# A nanobody against a bacterial lipocalin-like protein

The target is a bacterial protein with a lipocalin-like domain, and the binder is a nanobody (VHH).

Target sequence: MNKSEKAVLGAWRITDMEVWDADYFDSEVPAHITLRDDLTGAFQFGLVQGDIDARVGGVGGVALVEFSWSGFDENDPMSGRGWLEVTGDQAQGRIFIHLGDDSAFTAVRAG

Starting nanobody: QVQLVESGGGLVQAGGSLRLSCAASGRTDSIKSMGWFRQAPGKEREIVGAISWDSGRTYYADSVRGRVTISRDYAQNTVYLQMNSLKPEDTAVYYCAAARPGAVAFSKDGDRYAYWGQGTQVTVSS

Predicted starting complex, target first:
Amino acid sequence: MNKSEKAVLGAWRITDMEVWDADYFDSEVPAHITLRDDLTGAFQFGLVQGDIDARVGGVGGVALVEFSWSGFDENDPMSGRGWLEVTGDQAQGRIFIHLGDDSAFTAVRAG
Amino acid sequence: QVQLVESGGGLVQAGGSLRLSCAASGRTDSIKSMGWFRQAPGKEREIVGAISWDSGRTYYADSVRGRVTISRDYAQNTVYLQMNSLKPEDTAVYYCAAARPGAVAFSKDGDRYAYWGQGTQVTVSS
């Protein structure tokens, strides 16, 4: 596992979103993205949750994660894509819902 | 398909209360969620809040949080927006809108709502 891959692993706490505020995105659980060492993962914000399939790249101390995901909004099946850029303990990115909403977000490393 | 009719708008003094209604008819089984939006003169349309059709979960924008409540009457396919402690900056045309399955139950983006009412004016005087 290279340095960029190691840099993105673990739990990320979503701290802000463009489209939703914290009353929504933290309504069920603290909004988060988790990446595992096999580069699978999960996210949840509000009622939207997805399973992540990721690829990692990056240069110069910035790791870039590009991913697809599938999951649900309540009982409604959903899927999409996204990305995040990781610098140290900070991250920013965007989550896209297929044929639906997309939103920027910021995150910090949890714990 | 789905027709939405708002009612209950009017003139109210600052600090007062008002309840808006949105009656849904037609293919109401195709509704994912209902949102309330507003547009003040010279401003972009903005979300006020939303309710999930199935679960009844609600969301409220920060600008109105603690002052509004969205509820649904399942028997009449009607959604309400109860507004309290009204301020002059709440003056706007209020719209209800419905999202189809496949959209996020709650979205700030008006383009994600397939059906719209014609709006009802709320005016809050000083």

The target's site combines hydrophobic residues, including W20, Y24, M78 and I97, with acidic ones such as D21, D73, E74, D76 and D101. The starting nanobody meets it with CDR1, CDR2, CDR3 and a little of its framework. Numbering runs sequentially along each chain and follows no antibody scheme.

Nothing here is measured: a computational model predicts the structures and estimates each change in binding from them. Each variant makes three swaps in the parent, meaning the best nanobody so far, and is compared with it.

## CDR3 and the neighbouring CDR2 loop

Problem: What do G102W, A105Y and S107K do to the starting nanobody?

Solution: The modelled interaction gets weaker. In the parent, G102 and S107 only graze the target, while A105 makes a backbone hydrogen bond to target D73. The variant has no reliable placement, so its contacts are unknown. Three large side chains may crowd the loop.

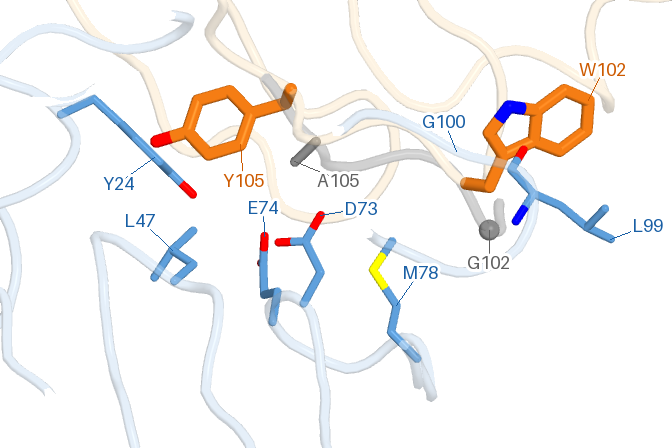
G102W and A105Y (old side chains gray, new ones orange) are shown with target residues in blue, including D73, M78 and L99. These views use one predicted model apiece and draw its polar contacts as dashes; the description keeps to bonds found in a majority of the models.

Problem: How does the nanobody fare with S52R, S55D and V104P?

Solution: It comes out behind in the prediction. The parent's serines both hydrogen-bond to target E74, and its V104 rests against target W20, V48 and I97. No dependable pose emerges, but aspartate could repel E74 and proline could distort CDR3.

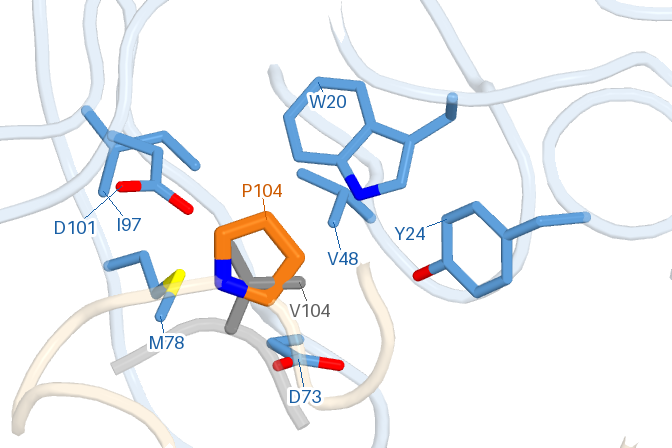
V104P is shown among target W20, V48 and I97.

Problem: What follows from D54S, V104T and K108R?

Solution: Predicted binding is about unchanged, and the parent stays. Binder T104 gives up valine's packing against target V48 and I97 for hydrogen bonds to W20 and D101. Binder R108 bonds to the target backbone at M17, E18 and V19, where lysine bonded only to E18, and binder S54 just brushes target E74. The polar gains may offset the lost packing.

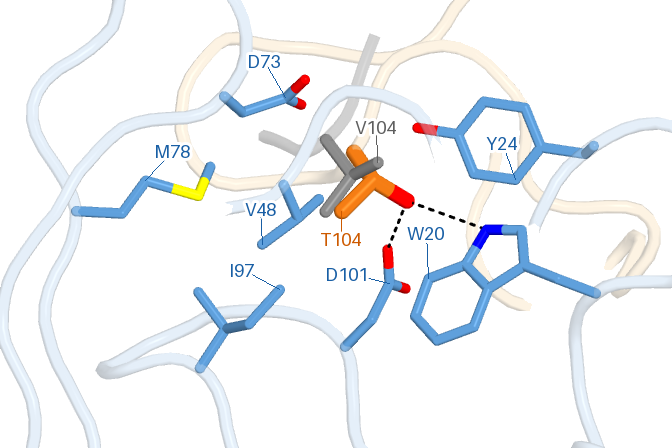
V104T appears with target W20, V48, I97 and D101.

Problem: What happens when K108R comes with G102L and V104F?

Solution: The modelled interaction gets stronger, and this variant becomes the parent. Binder L102 reaches target L99, where glycine has no side chain to offer. Binder F104 keeps valine's contacts with target W20, V48 and I97 and adds F45, D101 and D102, while binder R108 again bonds along the target backbone. Elsewhere, binder A105 gains a backbone hydrogen bond to target W20, and binder S52 loses its bond to target E74. Fuller hydrophobic packing is a plausible cause, though no swap is tested alone.

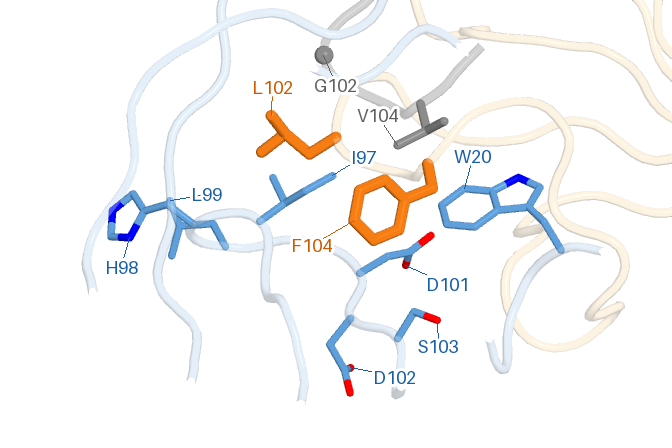
V104F and G102L are drawn with target W20, I97, L99 and D101.

## The side chains of CDR3

Problem: With L102, F104 and R108 carried forward, what do L102I, F104Y and R108D do?

Solution: The variant is predicted to bind far more weakly. Its pose is uncertain, so any explanation rests on the parent, whose R108 lies beside target E18 and D21. Aspartate there would probably be repelled, and tyrosine may push a hydroxyl into the largely hydrophobic surroundings of binder F104.

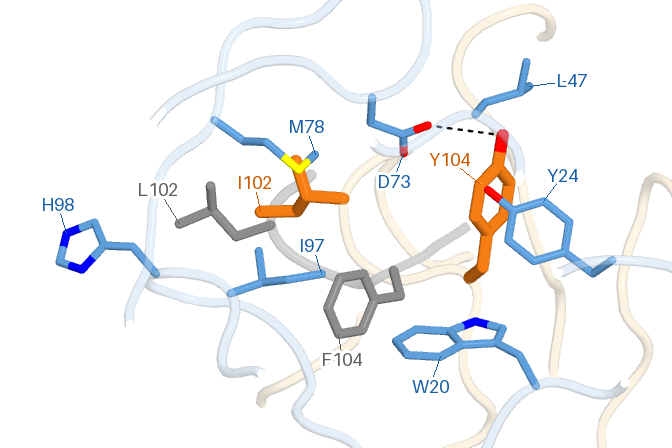
F104Y and L102I are shown with target W20, M78 and I97.

Problem: How do Y59M, F106I and R112I change the prediction?

Solution: The modelled interaction gets much weaker. The parent's Y59 and F106 both lean on target Y24, and its R112 forms salt bridges with target E18 and D101. The variant cannot be placed reliably, perhaps because it loses two aromatic rings and a complementary charge at once.

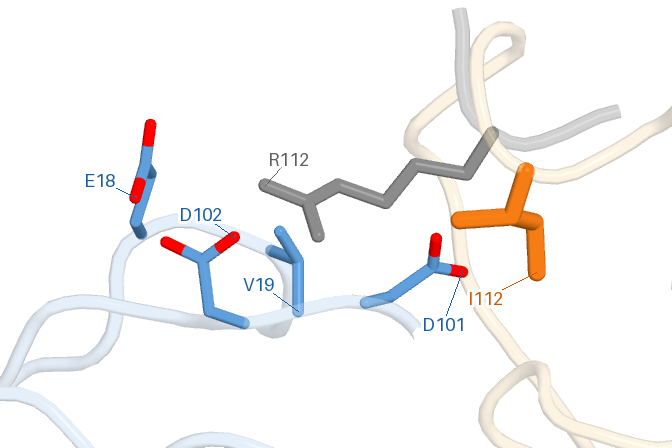
R112I is drawn with target E18, V19, D101 and D102.

Problem: What about the adjacent swaps A103L, F104Y and A105F?

Solution: This variant comes out far behind in the prediction. The parent's A103 lightly touches target D73, M78, I97 and D101, and its A105 makes a backbone hydrogen bond to target W20. The new contacts are unresolved, but a stretch lying so close to the target may have little room for added bulk.

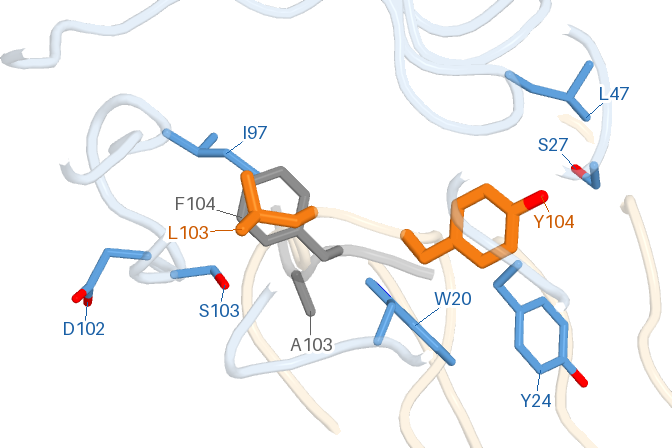
F104Y and A103L appear with target W20, Y24 and I97.

## CDR1 and CDR2 alongside CDR3

Problem: Where do K32Y, R57Y and F106Q leave the nanobody?

Solution: Much weaker binding is predicted. In the parent, K32 pairs with target D73 and D76, R57 pairs with target E28 and touches L47, and F106 sits against target Y24. No trustworthy pose results. Removing two positive charges opposite an acidic surface could be costly, as could losing the ring.

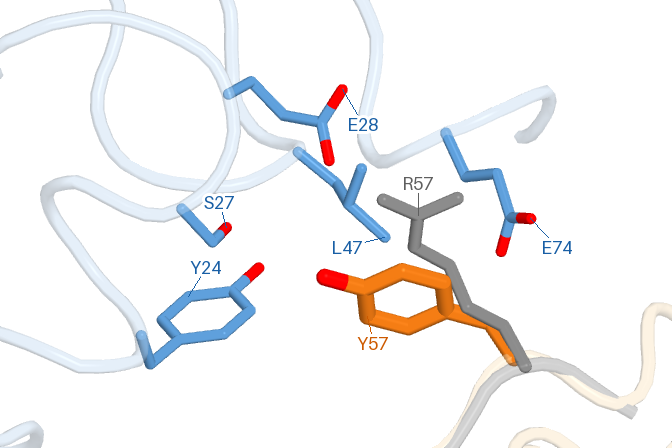
R57Y, laid onto the parent's pose, is shown with target Y24, E28 and L47.

Problem: What is the effect of K32S, S55G and L102M?

Solution: The modelled interaction weakens sharply, and the variant's position is uncertain. Serine cannot replace binder K32's salt bridges to target D73 and D76, and glycine lacks the hydroxyl that binder S55 can offer target E74. Flexible methionine may also fit target L99 less well than leucine does.

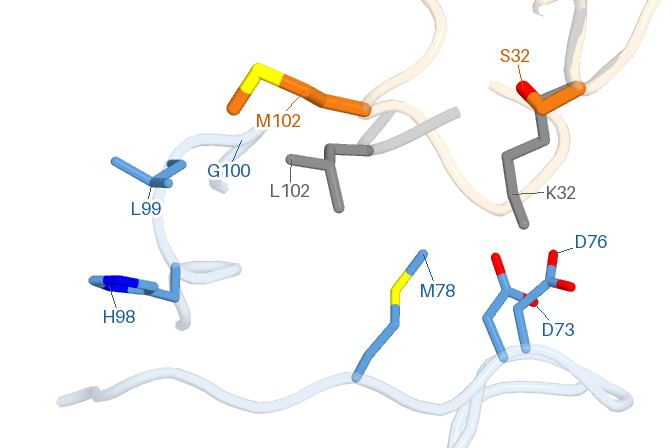
L102M and K32S are overlaid on the parent's pose with target D73, D76 and L99.

## The surface around target W20

Problem: How does a variant with L102T, F104W and A105S compare?

Solution: It falls far behind the parent in the prediction, with no settled pose. Threonine offers target L99 less hydrophobic surface than leucine, and tryptophan may be too large for phenylalanine's place among target W20, V48 and I97. Serine could in principle keep alanine's backbone bond to W20, so that contact explains little.

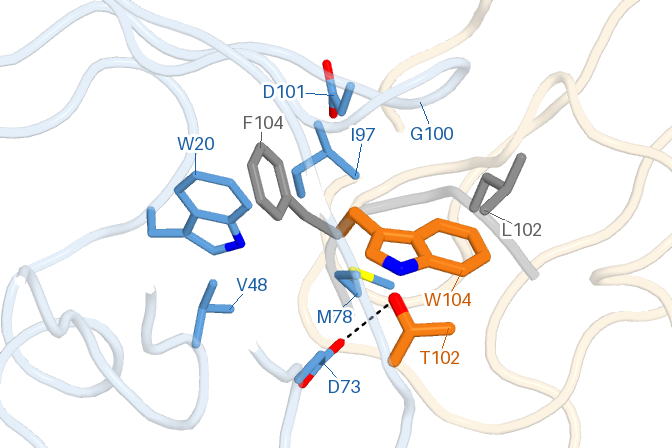
F104W and L102T are shown with target W20, V48, M78 and I97.

Problem: What comes of K32Y, A103I and F106P?

Solution: The nanobody is predicted to bind much more weakly. Its contacts cannot be read, but tyrosine lacks the charge that pairs binder K32 with target D73 and D76, and isoleucine may crowd alanine's spot near target M78. Proline could disturb both binder F106's packing against target Y24 and its backbone bond to target W20.

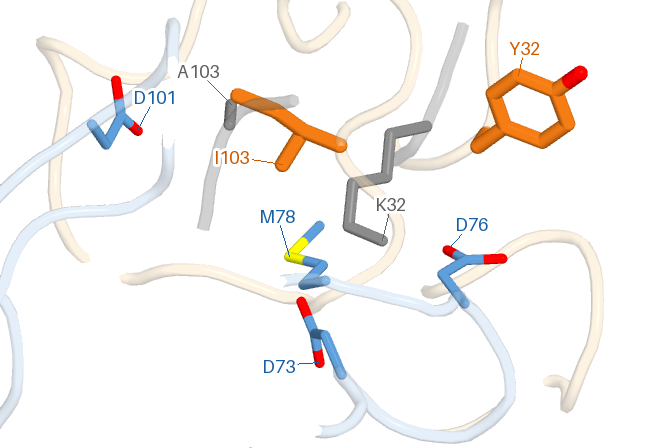
K32Y and A103I are placed on the parent's pose with target D73, D76, M78 and D101.

Problem: What does the model make of A105I, R108M and R112Y?

Solution: The modelled interaction becomes far weaker, and no firm placement emerges. The parent's R108 hydrogen-bonds along target M17 to V19, and its R112 pairs with target E18 and D101. Neutral replacements probably suit this acidic edge poorly, while isoleucine adds bulk where alanine bonds to target W20.

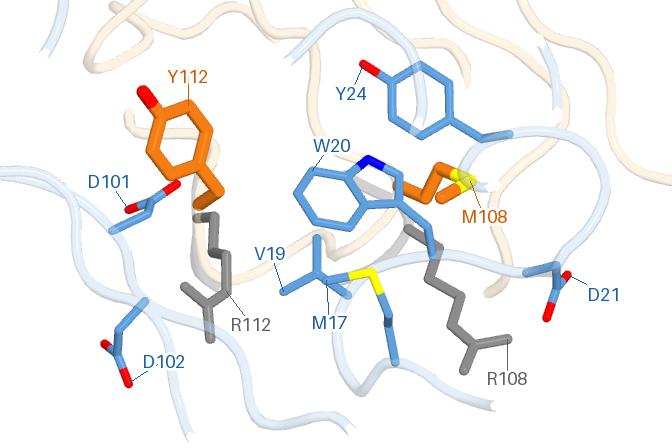
R108M and R112Y, set on the parent's pose, appear with target M17, V19, D21 and D101.

Problem: How do A103V, F104Y and R108Q turn out?

Solution: The prediction puts them far behind the parent. The new pose is unreliable, but valine enlarges a residue already grazing the target, tyrosine adds a hydroxyl near target W20 and I97, and glutamine removes a positive charge beside target D21. All three variants with F104Y lose heavily, although each carries other swaps that could be responsible.

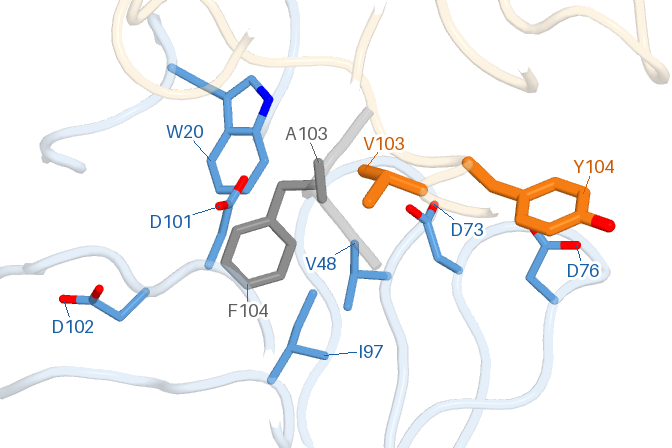
F104Y and A103V are laid onto the parent's pose with target W20, V48, D73 and I97.

Problem: What if A103R accompanies F104V and R108K, which restore two starting residues?

Solution: The variant is predicted to bind more weakly. Reverting presumably gives up phenylalanine's wider packing and arginine's extra bonds to the target backbone. Binder R103 might reach target D73 or D101, or might not fit at all, and the pose is too uncertain to tell.

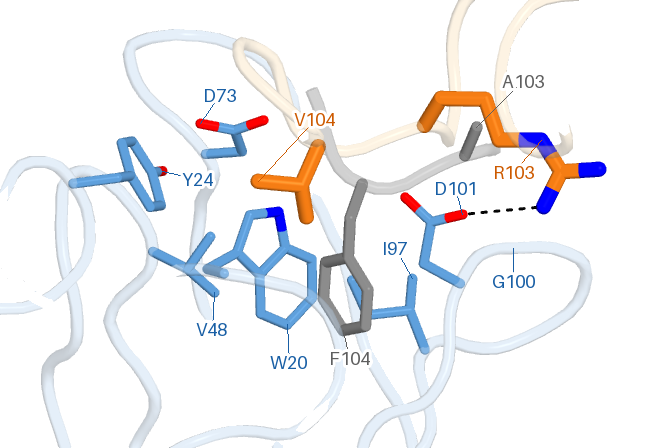
F104V and A103R are drawn with target W20, D73, I97 and D101.

## The surface around target M78 and E74

Problem: What do T28I, S33A and P101F bring?

Solution: The modelled interaction gets much stronger, and all three swaps pass into the new parent. Binder P101 only skims target M78, whereas F101 lies against target M78, I97, L99 and G100. Neither CDR1 position makes steady contact before or after.

The pose also shifts. Binder L102 and A103 gain backbone hydrogen bonds to target D73 and W20, respectively, while binder K32 loses its salt bridge to target D73 and binder Y59 leaves target Y24. The new ring covering a hydrophobic patch is the likeliest explanation, but the CDR1 swaps could contribute indirectly.

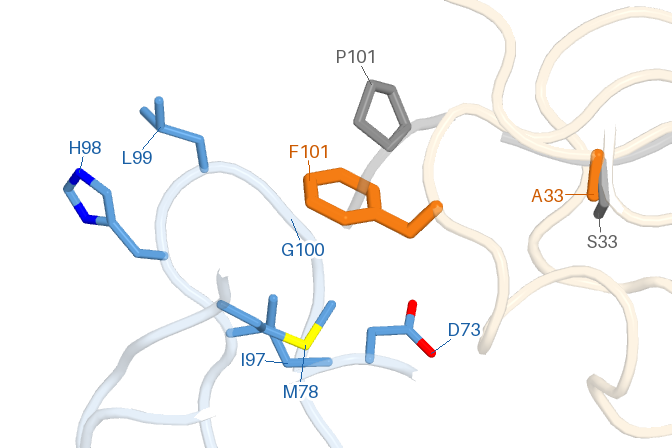
P101F and S33A are shown with target M78, I97, L99 and G100, with the old binder laid onto the new pose.

Problem: Starting from this parent, what do S52T, S55R and F106L do?

Solution: Predicted binding becomes far weaker, with no dependable pose. The parent's S52 has no steady contact, its S55 merely brushes target E74, and its F106 rests on target Y24. Losing the aromatic ring may matter, but these modest contacts do not fully explain so large a drop.

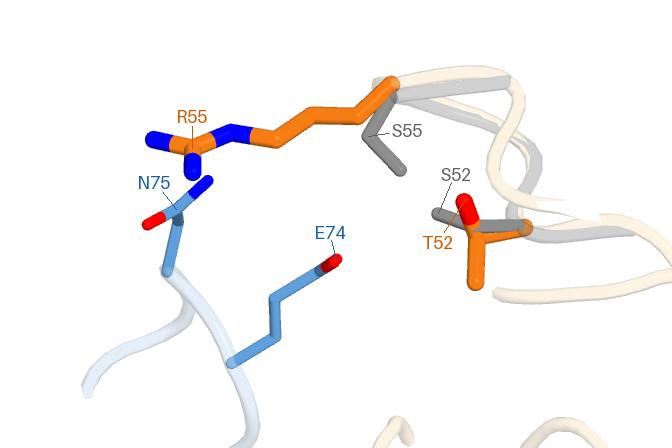
S55R and S52T are overlaid on the parent's pose with target E74 and N75.

## The whole interface

The best design carries T28I, S33A, P101F, G102L, V104F and K108R. It is predicted to bind far more tightly than the starting nanobody, and its interface is modelled with confidence.

Final nanobody: QVQLVESGGGLVQAGGSLRLSCAASGRIDSIKAMGWFRQAPGKEREIVGAISWDSGRTYYADSVRGRVTISRDYAQNTVYLQMNSLKPEDTAVYYCAAARFLAFAFSRDGDRYAYWGQGTQVTVSS

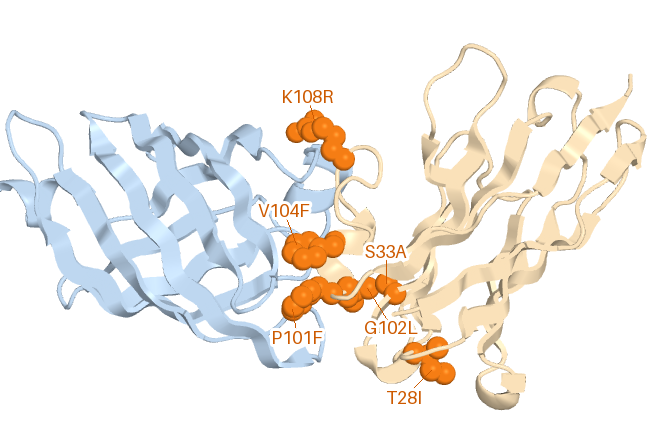
The final complex shows the target in pale blue and the binder in pale orange, with side chains that differ from the start as orange spheres.

The predictions favor an interface carried by CDR3, with a hydrophobic centre. Binder F101 covers target M78, I97 and L99, binder F104 sits against target W20 and I97, and binder F106 meets target Y24. Between the rings, binder L102 rests against target E74 and, like A103, makes a backbone hydrogen bond to target D73. At the acidic edge the predictions favor arginines: binder R108 pairs with target D16 and D21 and bonds to the backbone between them, while binder R112 pairs with target D101.

Because swaps come in threes, the warnings are inferences. The predictions favor keeping binder positions 103 and 105 small, 104 and 106 as phenylalanine, and 32, 108 and 112 positive. They weigh against extra bulk at the two alanines, tyrosine or tryptophan at 104, loss of the ring at 106, and new negative charge facing this acidic surface.